# Side-chain swaps in a minibinder for a DUF7344 protein

The target is a DUF7344 domain-containing protein from an unclassified Haladaptatus.

Target sequence: MNSNSTLRDEGTDMTAFDLSSPEMASVVTDWRRRAVLTYLRDNGAVQLSELASHLARKKANEEGRGPTRSDERRTRVTLHHVDVPFLADAGMVTYDTVSRIVTPTPTVDRLGAPFFTTG

Starting binder sequence: SLFDDDFSPREELEILRDYFREQLEETADTPDEPEEAEHPARRIERLASGGPFRILRPVIRAAREGALGLKAFLRRVAEAIEAELAR

Co-folded model of the target and the binder:
């Protein structure tokens, strides 16, 4: 970054829309991470358990069945340990591991329709 | 936090072991080559930061140093968890 890089690259706008970056490529191809970001865009900050319920229902609907408590618990564990931390490291969310609240950052607002419709 | 859930450390390990085994199966037809632009350890880096999941640190380190492809990484993560569950 050069002398004014914090002003120009703050929020990493170009990287957030760059589908060739490792972080963005992983987000685009992972249905759970896309579903999390879509839900957060529409709902704001939510509890981890709410995300787990949403994803479990989404998967169960796709498979033509109802979600089970086991599905929700498995999803909750993997979101907590894998997907949410990945999104936090990529700058898409913040995650309070004590309250278990997941909050979208402004970067999610900058993704726009191309990200959510390129699936 | 006042959030009360019934995740035990052992149950979490079992779920994560199954998750990484599933990820390994989904890559059955994918070449097992380290990729320059992708770092598989980023998926679980926070997991290894503390608690019972510190056992994954050597596997994450090997992956970051380019010693492991995606399949080898997923297999070793699952194996490390399974070994911990056997203790």
């Amino acid at each position: 970054m050069n002398s004014n890089s914090t002003l120009r690259d703050e929020g990493t706008d170009m990287t957030a829309f760059d589908l060739s970056s490792p972080e963005m490529a992983s987000v685009v191809t992972d249905w759970r991470r896309r579903a999390v970001l879509t839900y957060l865009r529409d709902n704001g900050a939510v509890q981890l358990s709410e995300l787990a319920s949403h994803l479990a229902r989404k998967k169960a609907n796709e498979e033509g069945r109802g979600p089970t408590r086991s599905d929700e618990r498995r999803t909750r564990v993997t979101l907590h340990h894998v997907d949410v931390p990945f999104l936090a490291d990529a700058g898409m969310v913040t995650y309070d591991t004590v309250s278990r609240i997941v909050t979208p950052t402004p970067t999610v607002d900058r993704l726009g329709a191309p990200f959510f419709t390129t699936g | 936090s006042l959030f009360d859930d019934d995740f035990s450390p052992r149950e979490e390990l079992e779920i994560l072991r199954d998750y990484f085994r599933e990820q390994l199966e989904e890559t059955a037809d994918t070449p097992d080559e380290p990729e320059e632009a992708e770092h598989p350890a980023r998926r679980i880096e926070r997991l290894a930061s503390g608690g019972p999941f510190r056992i994954l640190r050597p596997v994450i380190r090997a992956a970051r140093e380019g010693a492991l492809g995606l399949k080898a990484f997923l297999r070793r993560v699952a194996e490390a968890i399974e070994a911990e569950l056997a203790r």

All structures and outcomes here are computed predictions, and none has been checked by experiment.

## E to P at position 11, I to V at 15, R to Y at 46

In the starting binder, our baseline, E11 forms a salt bridge with target R73, I15 rests on target R74 and V77, and R46 lies against target P85. What happens when all three change?

Result: Predicted affinity decreases, and the model cannot place the binder reliably. Proline is the natural suspect, since it removes a charge and disrupts helices, but no swap is tested alone.

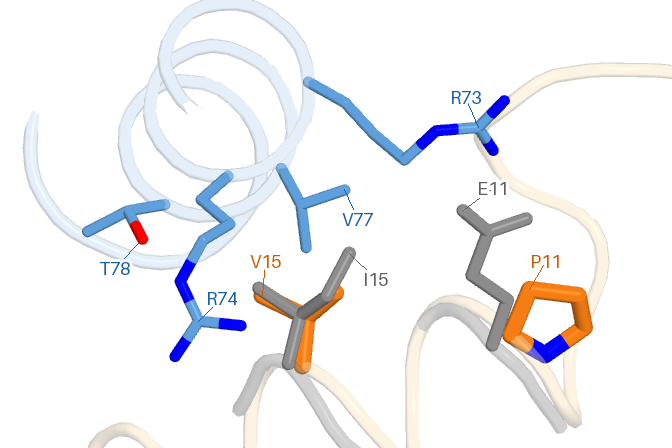
I to V at 15 and E to P at 11 near target R73, R74, V77 and T78, with old side chains gray, new ones orange and target residues blue. Dashes in these pictures mark polar contacts in a single prediction; the description keeps to bonds found in a majority of the models.

## E to K at position 12, I to V at 15

Binder E12 hydrogen-bonds to target H81. How does reversing its charge play out alongside the shorter side chain at 15?

Result: Predicted affinity decreases, again without a dependable binding mode. Lysine cannot accept a hydrogen bond and may be repelled by the target's nearby arginines.

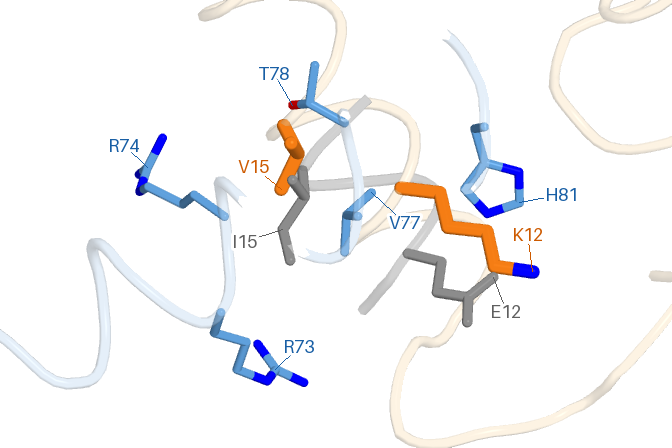
I to V at 15 and E to K at 12, with target R73, R74, V77, T78 and H81.

## E to L at position 12, Y to I at 19

Binder E12 pairs with target H81, while Y19 covers target T78 and V82. What do two aliphatic side chains do here?

Result: There is a large decrease in predicted affinity, and the binder's placement becomes uncertain. Losing the hydrogen bond, the broad ring or both could be responsible.

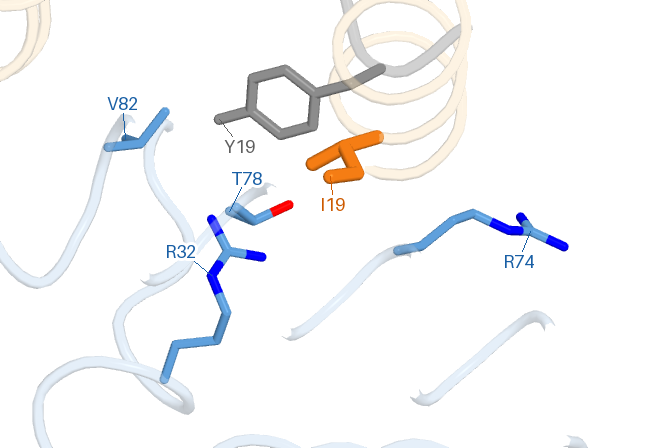
Y to I at 19, with target R32, R74, T78 and V82.

## S to N at position 1, R to K at 42

Binder S1 has no lasting contact, and R42 only grazes target E23. How much do these positions matter?

Result: Predicted affinity holds steady. Neither new residue engages the target. Binder F3 loses target R76 and binder E22 loses its salt bridge to target R74, apparently at little cost.

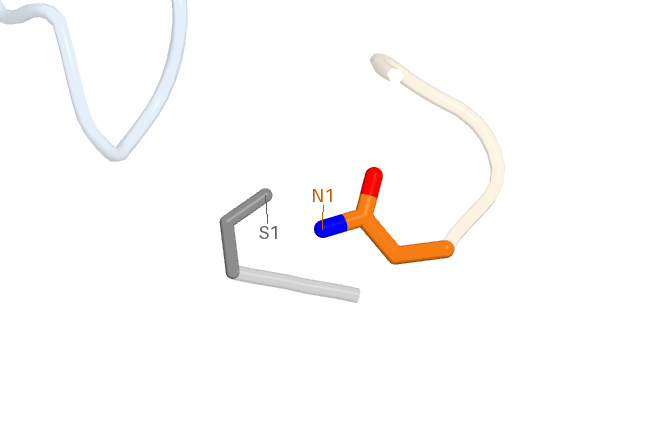
S to N at 1, with the old binder overlaid on the new pose and no target residue near enough to draw.

## D to E at position 5, F to Y at 20

Binder D5 makes no regular contact, and F20 brushes target V82. What follows from a longer acid and an added hydroxyl?

Result: Predicted affinity is essentially unchanged. The binder shifts, E5 forms salt bridges with target R76 and R100, and Y20 still only brushes target V82. Binder R42 gains a bridge and E22 loses one. Extra ion pairs need not help, perhaps because exposed charges are already well hydrated.

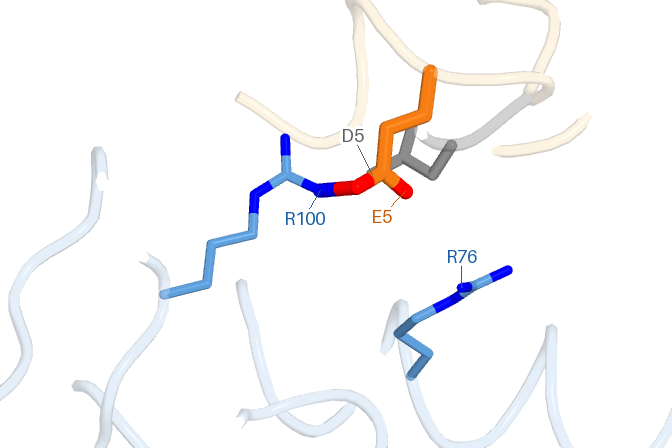
D to E at 5, with target R76 and R100.

## F to L at position 7, Y to F at 19, E to V at 22

Binder F7 spans target R73, R76 and V77. Y19 sits on target T78 and V82, and E22 pairs with target R74. Where does trimming all three leave us?

Result: Predicted affinity stays level. In a shifted pose, L7 retains only target R73, V22 has no partner, and F19 keeps target T78 and V82. The ring at 19 seems to matter more than its hydroxyl, though new contacts from binder L2 and D6 may offset losses.

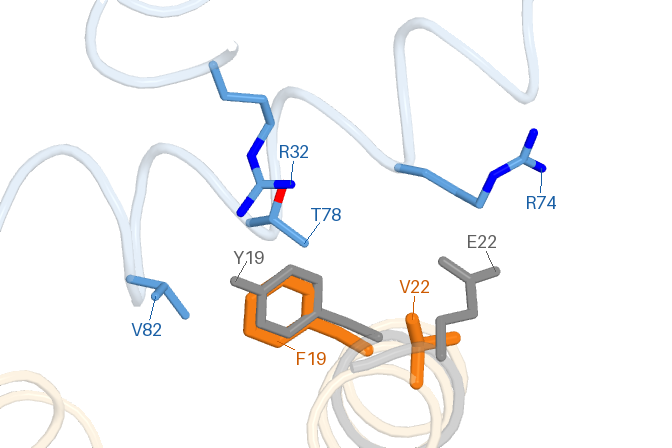
Y to F at 19 and E to V at 22, with target R32, R74, T78 and V82.

## I to H at position 44

Binder I44 leans on target V82. What does a polar ring do in its place?

Result: No real change appears in predicted affinity. H44 also rests on target V82, suggesting that either shape can cover it. The starting design remains the baseline.

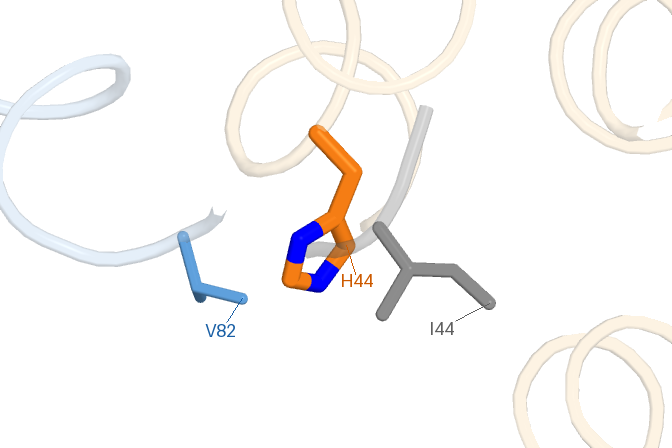
I to H at 44, with target V82.

## F to L at position 3, I to V at 15, V to L at 77

Binder F3 contacts target R76 and R100, I15 contacts target R74 and V77, and the binder's own V77 is off the interface. How does this hydrophobic reshuffle fare?

Result: Predicted affinity increases, making this the baseline. L3 keeps both arginines and adds target V77 and H80, so flexible leucine may fit better than a rigid ring. V15 keeps its partners and binder L77 has none. Elsewhere, binder D6 gains a backbone hydrogen bond with target R73. We cannot divide the credit, but V15 is evidently tolerable.

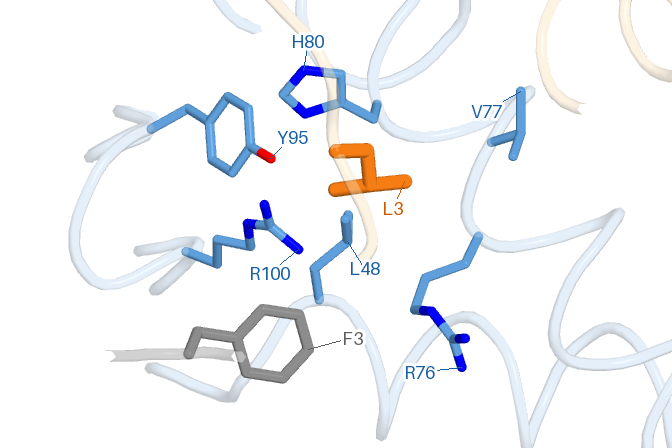
F to L at 3, with the old binder overlaid on the new pose, near target R76, V77, H80 and R100.

## F to E at position 7, Y to D at 19, Q to E at 23

In this baseline, binder F7 lies on target R73 and V77, Y19 covers target R32, T78 and V82, and Q23 skims target R32. What do three acids achieve among these arginines?

Result: Predicted affinity decreases sharply. E7 gains a salt bridge with target R76, but D19 hardly reaches the target and binder E23 has no partner. The pose moves, and binder L3 loses target R76 and V77. Charge probably cannot replace the lost aromatic surface.

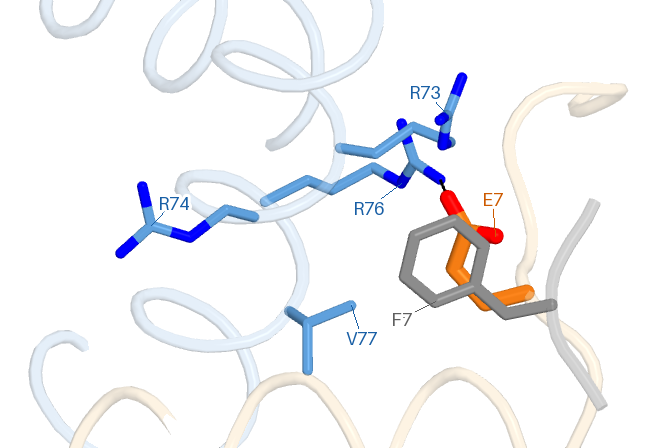
F to E at 7, with target R73, R74, R76 and V77.

## R to N at position 46

Binder R46 now has no consistent partner. What if it becomes short and neutral?

Result: Predicted affinity is about the same. N46 also stays clear of the target, so this position seems to contribute little here.

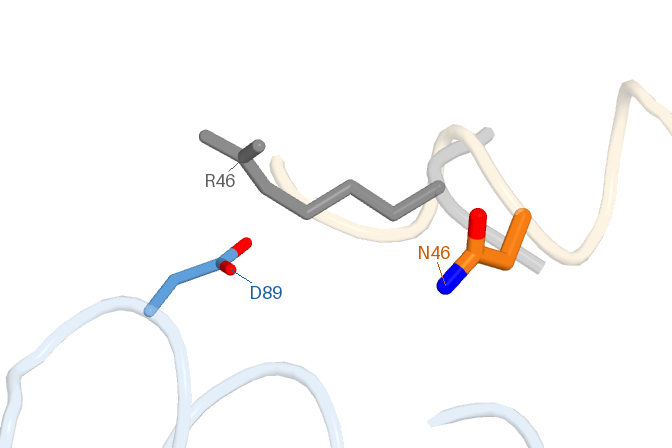
R to N at 46, with target D89.

## E to Q at position 12

Binder E12 touches target V77 and hydrogen-bonds to target H81. What does replacing the acid with an amide do?

Result: Predicted affinity increases, and Q12 joins the baseline. Both contacts persist, while binder F7 regains target R76 and E11 regains its bridge to target R73. A neutral amide probably costs less to bury while still satisfying the histidine.

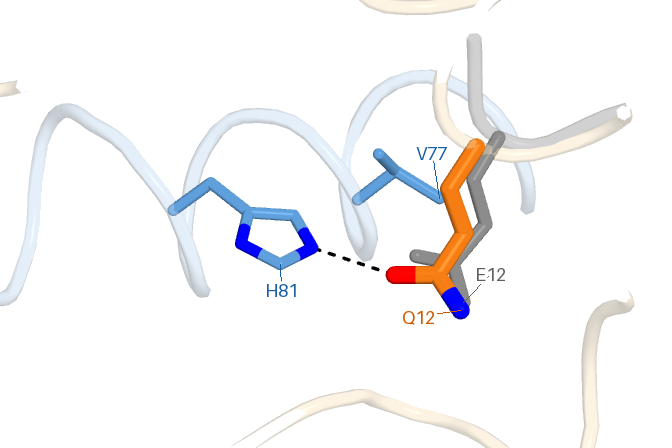
E to Q at 12, with target V77 and H81.

## R to E at position 43, L to F at 74

Binder R43 forms salt bridges with target E23 and D89 and touches target F86. Binder L74 is away from the interface. Which way does a charge reversal, plus a larger hydrophobe, take us?

Result: This design increases predicted affinity and becomes the baseline. E43 keeps target F86, bridges to target R33 and hydrogen-bonds to target S26. The starting design placed binder R43 near target R33, so turning repulsion into attraction is a plausible reason. F74 makes no contact but could contribute through the fold.

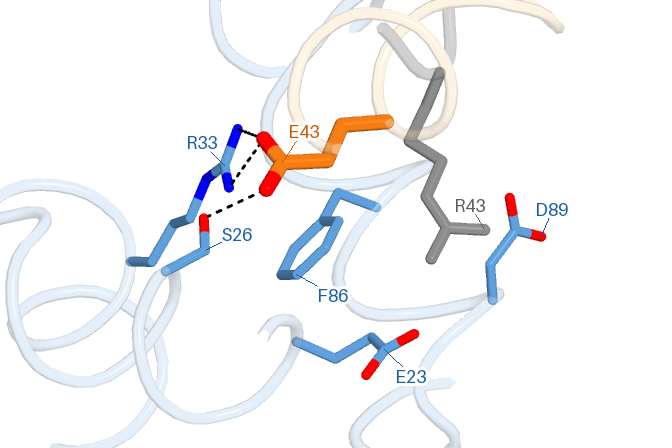
R to E at 43, with target E23, S26, R33, F86 and D89.

## D to N at position 18, L to Q at 47

Binder D18 has no stable partner, while L47 presses against target H81. What comes of two amides?

Result: Predicted affinity decreases steeply, with no trustworthy pose. Losing hydrophobic cover on target H81 is the likelier cause, although the lost charge at 18 may also matter.

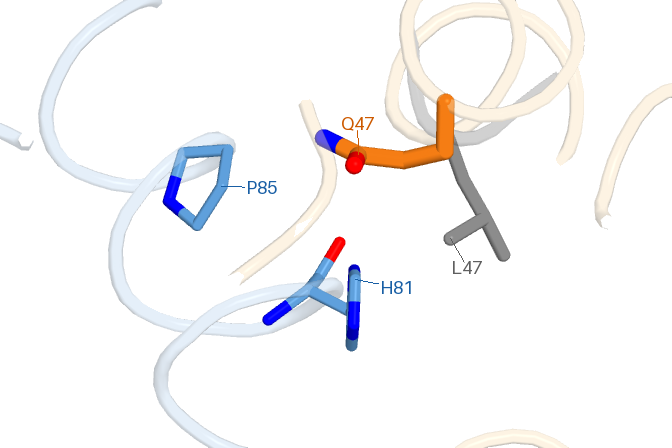
L to Q at 47, with the variant overlaid on the earlier design's pose, near target H81 and P85.

## Q to L at position 12, H to M at 39

Binder Q12 contacts target V77 and H81, and H39 rests on target P22. How do nonpolar side chains compare?

Result: The decrease in predicted affinity is large. M39 keeps target P22 and L12 keeps target V77, but the hydrogen bond to target H81 disappears, as does binder D6's bridge to target R100. Both designs with L12 fare badly, which points to that hydrogen bond, though each carries another swap.

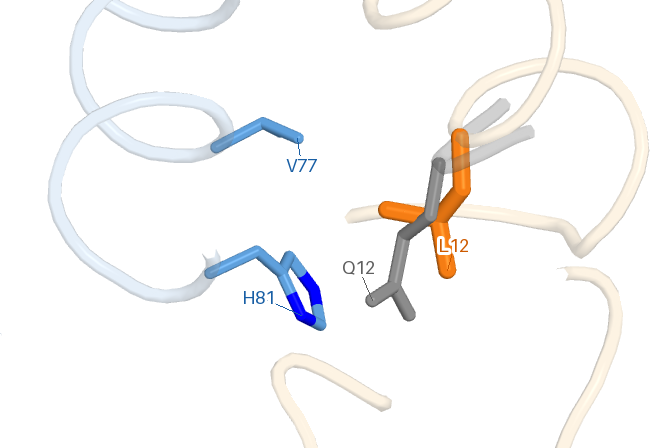
Q to L at 12, with target V77 and H81.

## E to R at position 26

Binder E26 does not engage the target. Does its charge matter?

Result: Predicted affinity barely moves. R26 just grazes target T29, probably too peripheral a contact to count.

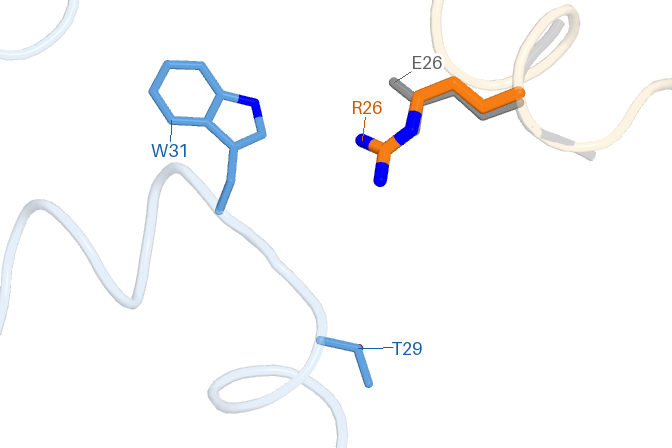
E to R at 26, with target T29 and W31.

## Y to K at position 19, F to M at 53

Binder Y19 covers target R32, T78 and V82 and hydrogen-bonds to that arginine. F53 sits against target H81. What happens when both rings become flexible chains?

Result: Predicted affinity decreases greatly, and no reliable pose emerges. Lysine would bring positive charge beside target R32. Every nonaromatic swap at 19 has accompanied a large loss, though M53 may share the blame.

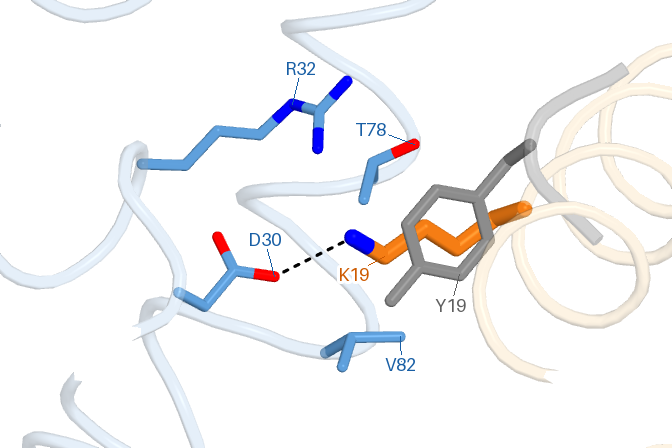
Y to K at 19, with target D30, R32, T78 and V82.

## E to D at position 35, I to H at 44

Binder E35 lies in a loop without a target partner, and I44 now only skims target V82. What does histidine do in this setting, paired with a shorter acid?

Result: Predicted affinity increases, and both swaps enter the baseline. H44 settles against target V82, D35 makes no contact, and binder E43 loses its bond to target S26. H44 alone was neutral earlier, so the gain may depend on the changed surroundings or on D35. The contacts do not settle it.

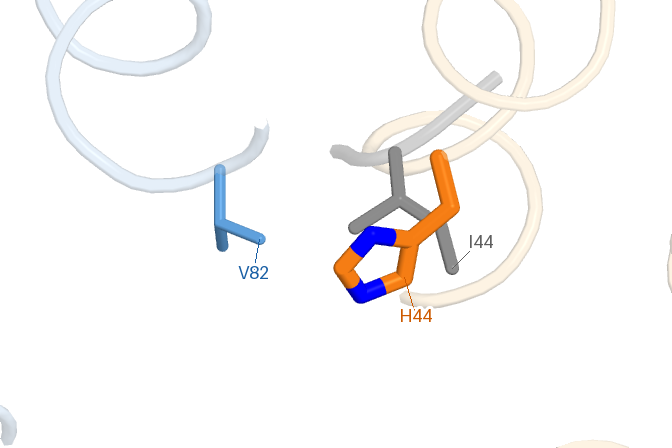
I to H at 44, with target V82.

## E to N at position 43

Binder E43 pairs with target R33 and touches target F86. How does a shorter, neutral residue do?

Result: Predicted affinity decreases. N43 retains target F86 but loses the salt bridge. As a lone swap, it supports the value of an acid that reaches target R33.

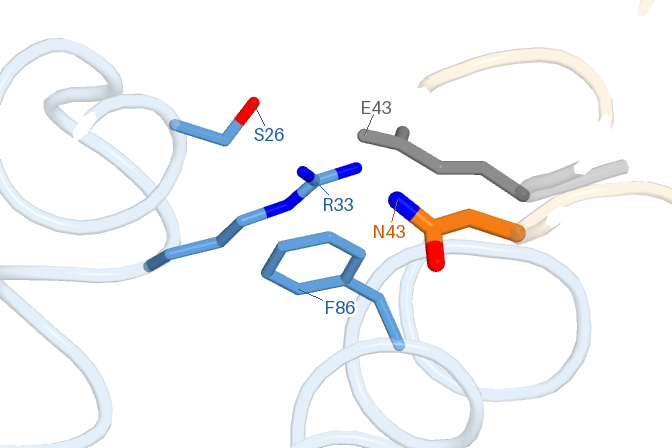
E to N at 43, with target S26, R33 and F86.

## What this target wants

The best design carries L3, Q12, V15, D35, E43, H44, F74 and L77. Its interface is modelled with confidence, and its predicted affinity is far above that of the start.

Final binder sequence: SLLDDDFSPREQLEVLRDYFREQLEETADTPDEPDEAEHPAREHERLASGGPFRILRPVIRAAREGALGLKAFFRRLAEAIEAELAR

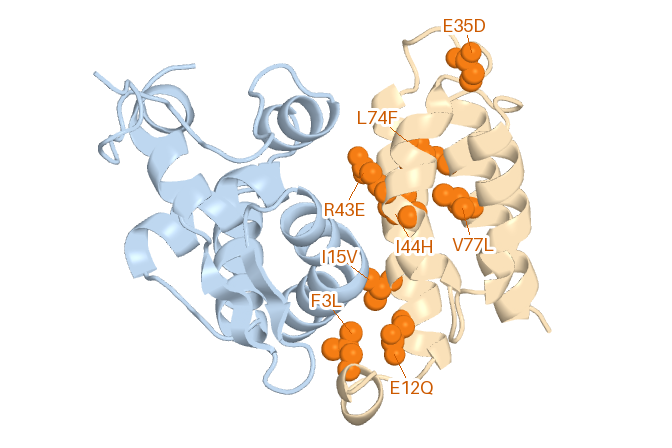
The final complex, with the target pale blue, the binder pale orange and side chains that differ from the start as orange spheres.

The predictions favor hydrophobic cover along the target helix running from R73 to V82. Binder L3, F7 and V15 surround target V77, while binder L16, L47 and F53 meet target H81. Binder position 19 is best kept aromatic over target T78 and V82, with H44 also covering that valine.

Among polar contacts, the predictions favor glutamine at binder position 12 to hydrogen-bond with target H81, and glutamate at 43 to pair with target R33. Binder D6, E11 and D18 complement target R100, R73 and R74, respectively, though added salt bridges do not guarantee a gain.

Judging mostly from combined swaps, the predictions disfavor proline at binder position 11, leucine or lysine at 12, nonaromatic residues at 19 and a polar residue at 47. They also argue against giving up the acid at 43.